# Nanobody variants against a VOC domain-containing protein

Target sequence: MIKFAYTILYVQNVTKTVDFYEKAFGFTRKFIAPGNDYAELLVGETTLSFAAVALAKTNLKNGFIESNLEDKPFGIEIGFTTDNVIETIATAEKAGALIVENPKTKPWGQTVAYLRDPDGFLIEICTPMN

Starting nanobody, numbered sequentially along the chain: EVQLVESGGGLVQPGGSLRLSCAASGRTDSIKVMAWFRQAPGQEREFVAGILLHVYIFLYADSVRGRFTNSRDNSKNTLYLQMNSLRAEDTAVYYCAAAVRLVEVDLSSPSDWDYWGQGTLVTVSS

Predicted structure:
Amino acid sequence: MIKFAYTILYVQNVTKTVDFYEKAFGFTRKFIAPGNDYAELLVGETTLSFAAVALAKTNLKNGFIESNLEDKPFGIEIGFTTDNVIETIATAEKAGALIVENPKTKPWGQTVAYLRDPDGFLIEICTPMN
Amino acid sequence: EVQLVESGGGLVQPGGSLRLSCAASGRTDSIKVMAWFRQAPGQEREFVAGILLHVYIFLYADSVRGRFTNSRDNSKNTLYLQMNSLRAEDTAVYYCAAAVRLVEVDLSSPSDWDYWGQGTLVTVSS
Repeated sequence: MIKFAYTILYVQNVTKTVDFYEKAFGFTRKFIAPGNDYAELLVGETTLSFAAVALAKTNLKNGFIESNLEDKPFGIEIGFTTDNVIETIATAEKAGALIVENPKTKPWGQTVAYLRDPDGFLIEICTPMN
Repeated sequence: EVQLVESGGGLVQPGGSLRLSCAASGRTDSIKVMAWFRQAPGQEREFVAGILLHVYIFLYADSVRGRFTNSRDNSKNTLYLQMNSLRAEDTAVYYCAAAVRLVEVDLSSPSDWDYWGQGTLVTVSS
């Protein structure tokens, strides 16, 4: 049986990225590994993980494209739901996020906004579906 | 229960090499992380190297990075530590440790680890 276990973001500075997600969204730290090259946050029942670019390169001999704010975000988004999108994006912006799309209420009633974290990854913040 | 048994310690000259083994038995499917700690005389146990089993990521303390290499034989539930370019300051009792929890833990802290071996002595002497 296949299960979706975690997502790993490759970042320049794991400790700084973890600090951002904790300040922006209040996620619980699972751990930062000794050496600061890998960390996990508990996001509800799932794991959001971060690996230093240097560590990730040891596992991928052909490399990968590194995320950054100077380029467009990768064609991936990470979605978080909240009952208060406006407050959440304000807190995230103070922590260092870039607002890409201000909150908009969709025809089906969901409020949706888009951010980029300081490493350039695309985040959707939205209200839960009924 | 999990049991950990270390082996491979001994006396070696500076610049030499040793390979440590830690065999795990019992409820090994519950283990989330395995590591080596060491304790020199008069010192606290310190993290040396480890493996996060769920993502298969090897971890190293800065003091040993580039000199020590972890590997694992999954069929035998055994963690190996290849120690190269040994120095006098590497002299310590080396302990294998295992943890079954990875939420709100400090993996550098010995108190956050659930199971320990008896240790194996490594002496680097010139």

All structures are computed, and every effect on binding is a judgment of the modelled interface, not a measurement.

## The CDR3 backbone and the CDR2 contact surface

Val105Asn changes a CDR3 residue whose backbone hydrogen-bonds to the backbone of target Lys30. The variant is predicted to bind far more weakly, and the starting design remains the incumbent. No reliable binding arrangement emerges. Asparagine can make the same backbone bond, so valine may matter because its branched, nonpolar side chain favors an extended conformation.

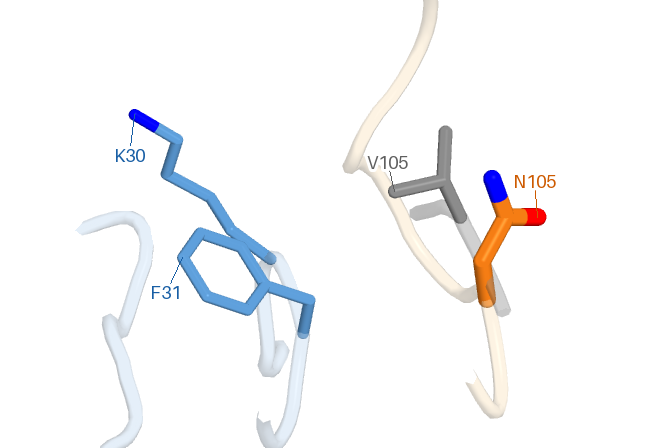
Val105Asn beside target Lys30 and Phe31, with the old side chain gray, the new one orange and target residues blue. Each close-up shows one of several predicted models, with close polar atoms joined by dashes; the description keeps to bonds found in a majority of the models.

In CDR2, Ile57Tyr replaces a side chain resting against target Tyr38 and Leu55. The modelled interaction gets stronger, and this variant becomes the incumbent. The tyrosine keeps both partners and reaches target Ala51, Ala56 and Asn59, while the backbone of binder Tyr56 gains a hydrogen bond to Asn59. The larger ring probably bridges the target's strands and helix better, outweighing a lost salt bridge between binder Arg65 and target Asp37.

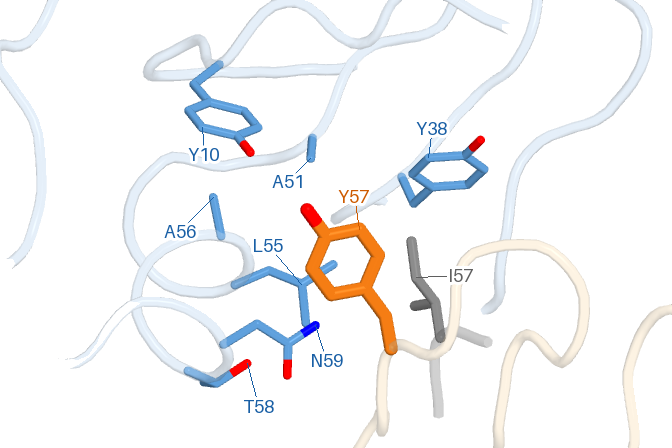
Ile57Tyr with target Tyr38, Ala51, Leu55, Ala56 and Asn59.

Val55Phe + Leu59Gly + Asp106Ser spans both loops. Binder Val55 sits against target Tyr6, Ile8 and Tyr38, binder Leu59 meets target Leu55, and binder Asp106 only grazes target Ile32. The combination is predicted to impair binding severely and is dropped. The complex cannot be modelled with confidence. Crowding by phenylalanine or added flexibility from glycine could be responsible, but the mutations cannot be separated.

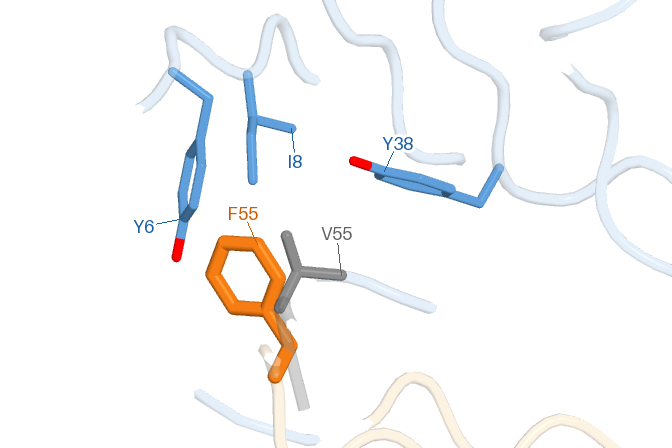
Val55Phe near target Tyr6, Ile8 and Tyr38, with the variant laid onto the earlier design's pose.

Leu107Ala shortens a CDR3 residue that lies against target Phe31 and Pro34 and shares a backbone hydrogen bond with target Ile32. Predicted binding is much weaker, so the incumbent stays. The alanine makes no lasting contact, and backbone bonds from binder Glu104 and Val105 to target Arg29 and Lys30 also disappear. In this background, the leucine appears to help seat the loop.

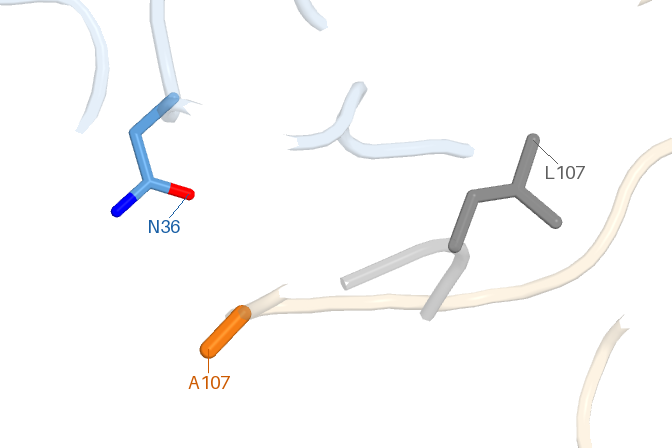
Leu107Ala with target Asn36, the old binder laid onto the new pose.

Val55Ser puts a small polar group where the CDR2 valine contacts target Tyr6, Ile8 and Tyr38. The modelled interaction weakens sharply, and valine is retained. Serine touches only Tyr6, and binder Tyr56 loses its bond to target Asn59. A hydroxyl is probably a poor substitute for a methyl-bearing side chain in this hydrophobic patch.

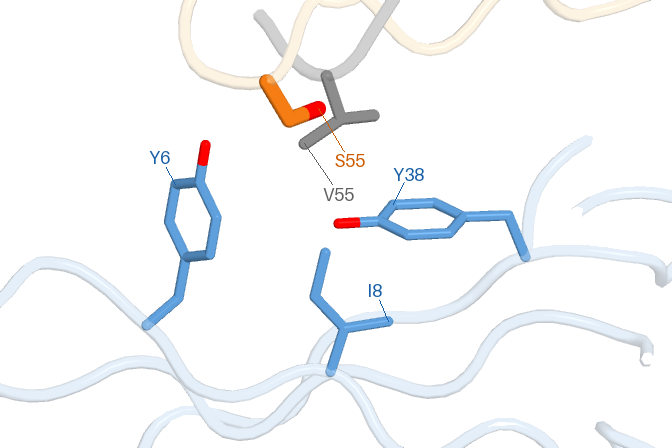
Val55Ser among target Tyr6, Ile8 and Tyr38.

## CDR3 at the target's Ala33–Asn36 loop

Ser108Asn lengthens a CDR3 residue that only skims the target from Ile32 to Asn36. This variant is predicted to bind more tightly and takes over as the incumbent. The asparagine rests on target Pro34 and hydrogen-bonds to the Gly35 backbone and to Asn36. Its amide likely reaches polar partners that serine is too short to engage.

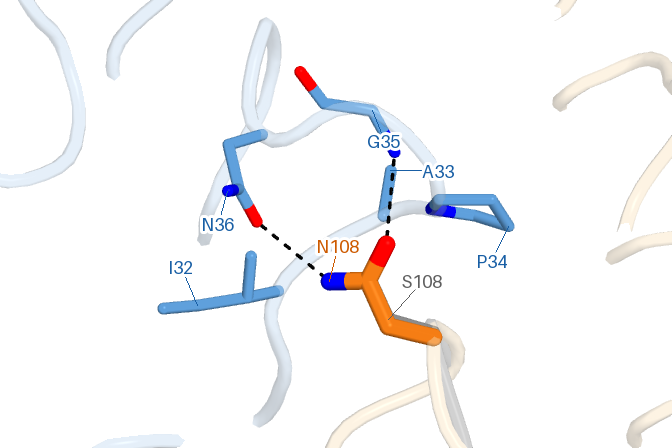
Ser108Asn against the target segment from Ile32 to Asn36.

Asn108Asp swaps that amide, with its contacts to target Pro34, Gly35 and Asn36, for a carboxylate of similar shape. The mutation is predicted to impair binding and is not kept. Aspartate preserves the Pro34 contact and the Gly35 bond but loses the bond to Asn36. The site may prefer a neutral side chain that can donate as well as accept hydrogen bonds.

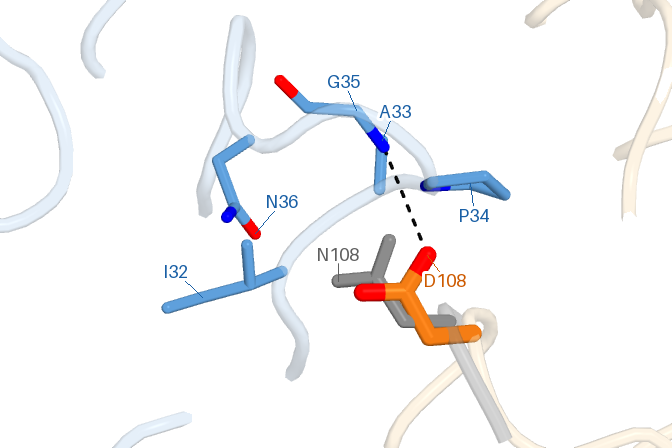
Asn108Asp beside target Pro34, Gly35 and Asn36.

Ala99Leu + Arg101Glu + Leu107Ala alters CDR3 more broadly. Binder Ala99 and Arg101 have no persistent target contact, while Leu107 meets target Phe31 and Pro34 and bonds to the Ile32 backbone. The modelled interaction strengthens, and all three mutations enter the incumbent.

Binder Leu99 brushes target Phe31, and binder Glu101 stays clear of the target. This time Ala107 keeps the leucine's contacts and adds target Ala33, although binder Glu104 loses its backbone bond to target Arg29. Since Leu107Ala alone was predicted to be very damaging, its effect seems to depend on context. The accompanying mutations, or the Asn108 now present, may hold the loop in place, but no single change can be credited.

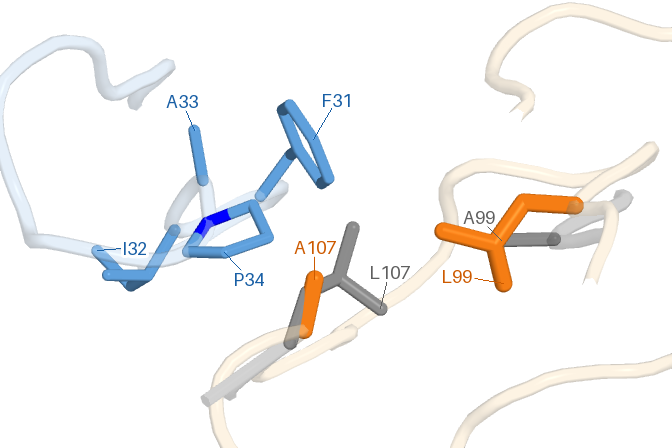
Leu107Ala and Ala99Leu with target Phe31, Ile32, Ala33 and Pro34.

## CDR2 across the target's strands and helix

Leu52Val trims a CDR2 side chain that touches target Phe31, Ala33 and Tyr38. Predicted binding is essentially unchanged, and the incumbent keeps leucine. Valine gives up Ala33 but still meets both aromatic rings, which suggests that they are the more important partners.

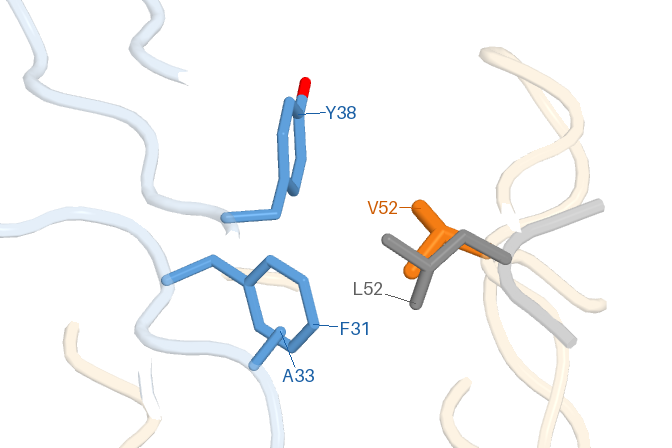
Leu52Val with target Phe31, Ala33 and Tyr38.

Tyr56His + Tyr57Ile + Phe58Met rewrites a stretch of CDR2. Binder Tyr56 bonds through its backbone to target Asn59, binder Tyr57 spans target Tyr38, Ala51, Leu55, Ala56 and Asn59, and binder Phe58 lightly touches target Leu55. The variant is predicted to bind more weakly and is set aside. Histidine lacks the Asn59 bond and only grazes target Tyr6, isoleucine reaches just Tyr38 and Leu55, and methionine remains peripheral. Undoing the earlier gain at position 57 is a plausible cause, though the other mutations may contribute.

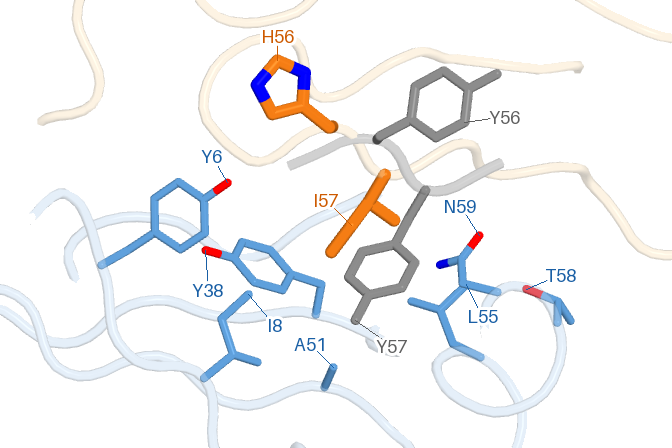
Tyr57Ile and Tyr56His near target Tyr6, Tyr38, Ala51, Leu55 and Asn59.

## CDR3 along the target's Thr28–Asn36 stretch

Glu104Val removes the charge from a CDR3 residue that leans on target Thr28 and pairs its backbone with target Lys30. The modelled interaction holds about level, leaving the incumbent in place. Valine loses the Thr28 contact but maintains the backbone bond, so this position probably contributes mainly through its main chain.

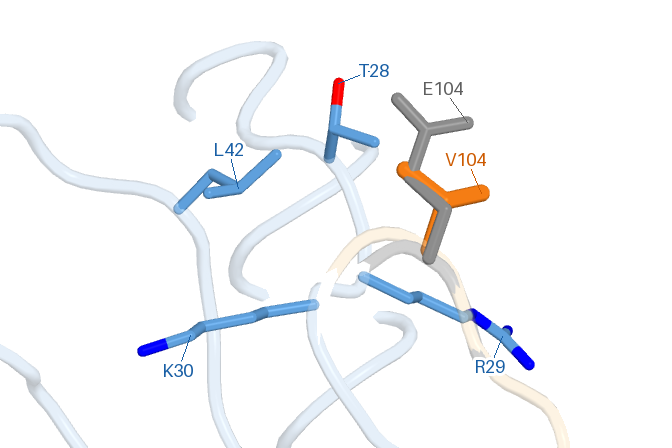
Glu104Val alongside target Thr28, Arg29 and Lys30.

Asn108Tyr introduces an aromatic ring where asparagine contacts target Pro34 and hydrogen-bonds to Gly35 and Asn36. The variant is predicted to bind much more weakly, and asparagine stays. Tyrosine lies against Pro34 and Gly35 and still bonds to the Gly35 backbone, but the Asn36 bond is gone, as is the contact between binder Glu104 and target Thr28. Aspartate also lost the Asn36 bond, and the steeper decline here may reflect added bulk disturbing the loop.

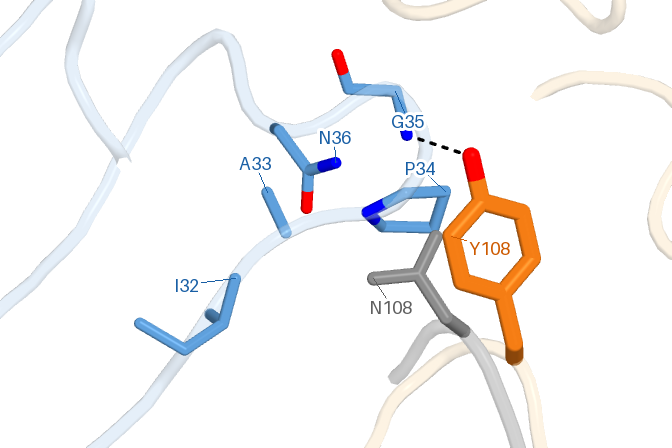
Asn108Tyr beside target Pro34, Gly35 and Asn36.

## The flanks of CDR2, and CDR1

Leu52Trp + Tyr56Ile + Leu59Tyr changes CDR2 residues that respectively contact target Phe31, Ala33 and Tyr38, bond to target Asn59, and touch target Leu55. Together they are predicted to impair binding heavily, and none is carried forward. Tryptophan adds target Pro34, but isoleucine has no stable contact and the new tyrosine makes only glancing ones. Binder Val55 also loses target Tyr38, and binder Tyr57 loses target Ala51 and Ala56. The larger rings may push CDR2 out of place, although Tyr56Ile could share the blame.

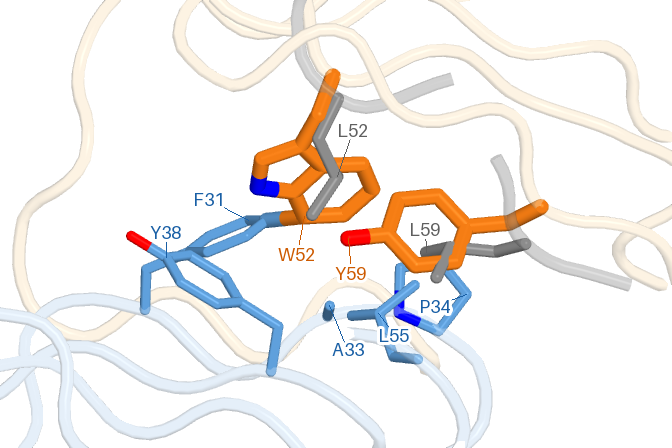
Leu52Trp and Leu59Tyr with target Phe31, Ala33, Pro34, Tyr38 and Leu55.

Leu59Ile shifts the branch point of the CDR2 side chain that meets target Leu55. Binding is predicted to stay about the same, so the incumbent stands. Isoleucine keeps that contact and adds target Pro34, suggesting that either aliphatic shape fits.

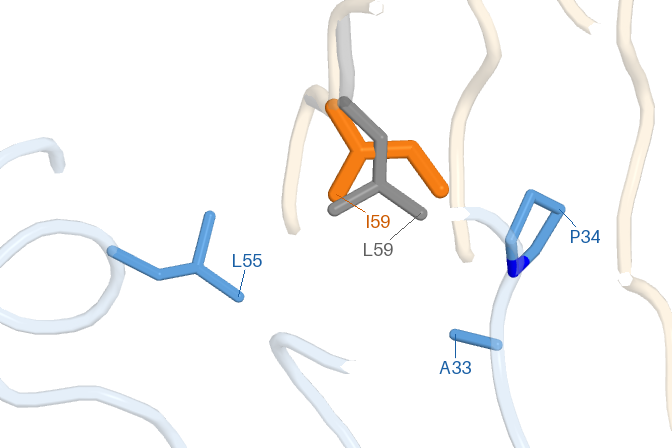
Leu59Ile near target Ala33, Pro34 and Leu55.

Met34Gln changes a CDR1 residue with no sustained target contact. The modelled interaction shows no appreciable change, and methionine is retained. Glutamine likewise stays away from the target, which probably accounts for the neutral result.

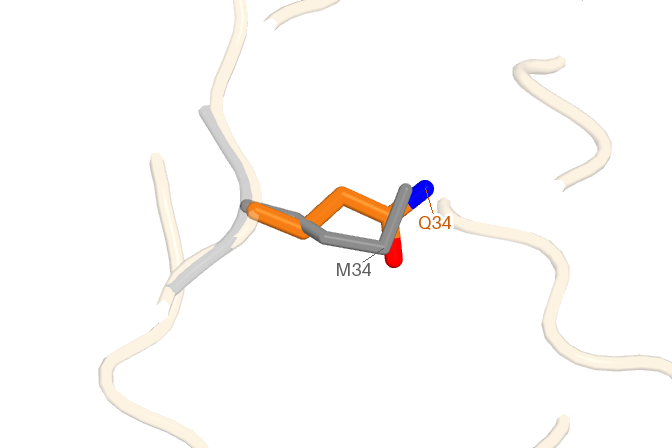
Met34Gln, with no target residue close enough to be drawn.

## The resulting interface

The best design carries Ile57Tyr + Ala99Leu + Arg101Glu + Leu107Ala + Ser108Asn. It has a confidently modelled interface and is predicted to bind far more tightly than the starting nanobody.

Final sequence: EVQLVESGGGLVQPGGSLRLSCAASGRTDSIKVMAWFRQAPGQEREFVAGILLHVYYFLYADSVRGRFTNSRDNSKNTLYLQMNSLRAEDTAVYYCAALVELVEVDANSPSDWDYWGQGTLVTVSS

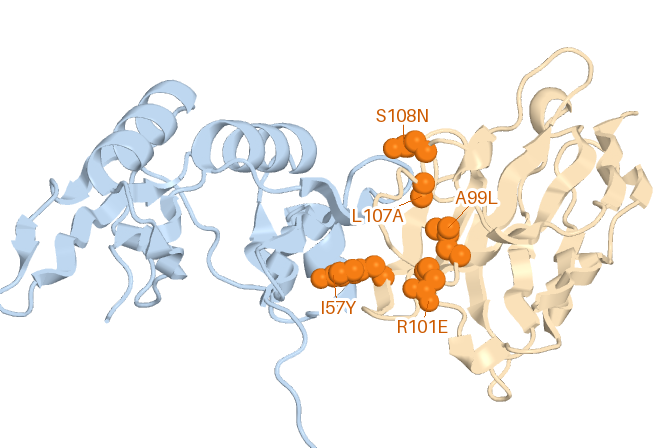
The final complex, with the target pale blue, the binder pale orange and side chains that differ from the start as orange spheres.

The predictions favor a CDR2 that covers the target's hydrophobic surface around Tyr38. Binder position 57 does best with tyrosine reaching the helix, and position 55 with a compact nonpolar valine. Positions 52 and 59 accept modest aliphatic side chains. Binder His54, never varied, hydrogen-bonds to target Tyr6 and Glu40.

In CDR3, they favor backbone pairing with target Lys30 and Ile32, valine at binder position 105, and asparagine at 108 to engage target Gly35 and Asn36. Position 104 accepts glutamate or valine, while alanine at 107 is supported only alongside Leu99, Glu101 and Asn108.

The predictions argue against serine at binder position 55, asparagine at 105, and aspartate or tyrosine at 108. Bulky aromatics at 52, 55 and 59 also deserve caution, though they were tried only in combinations.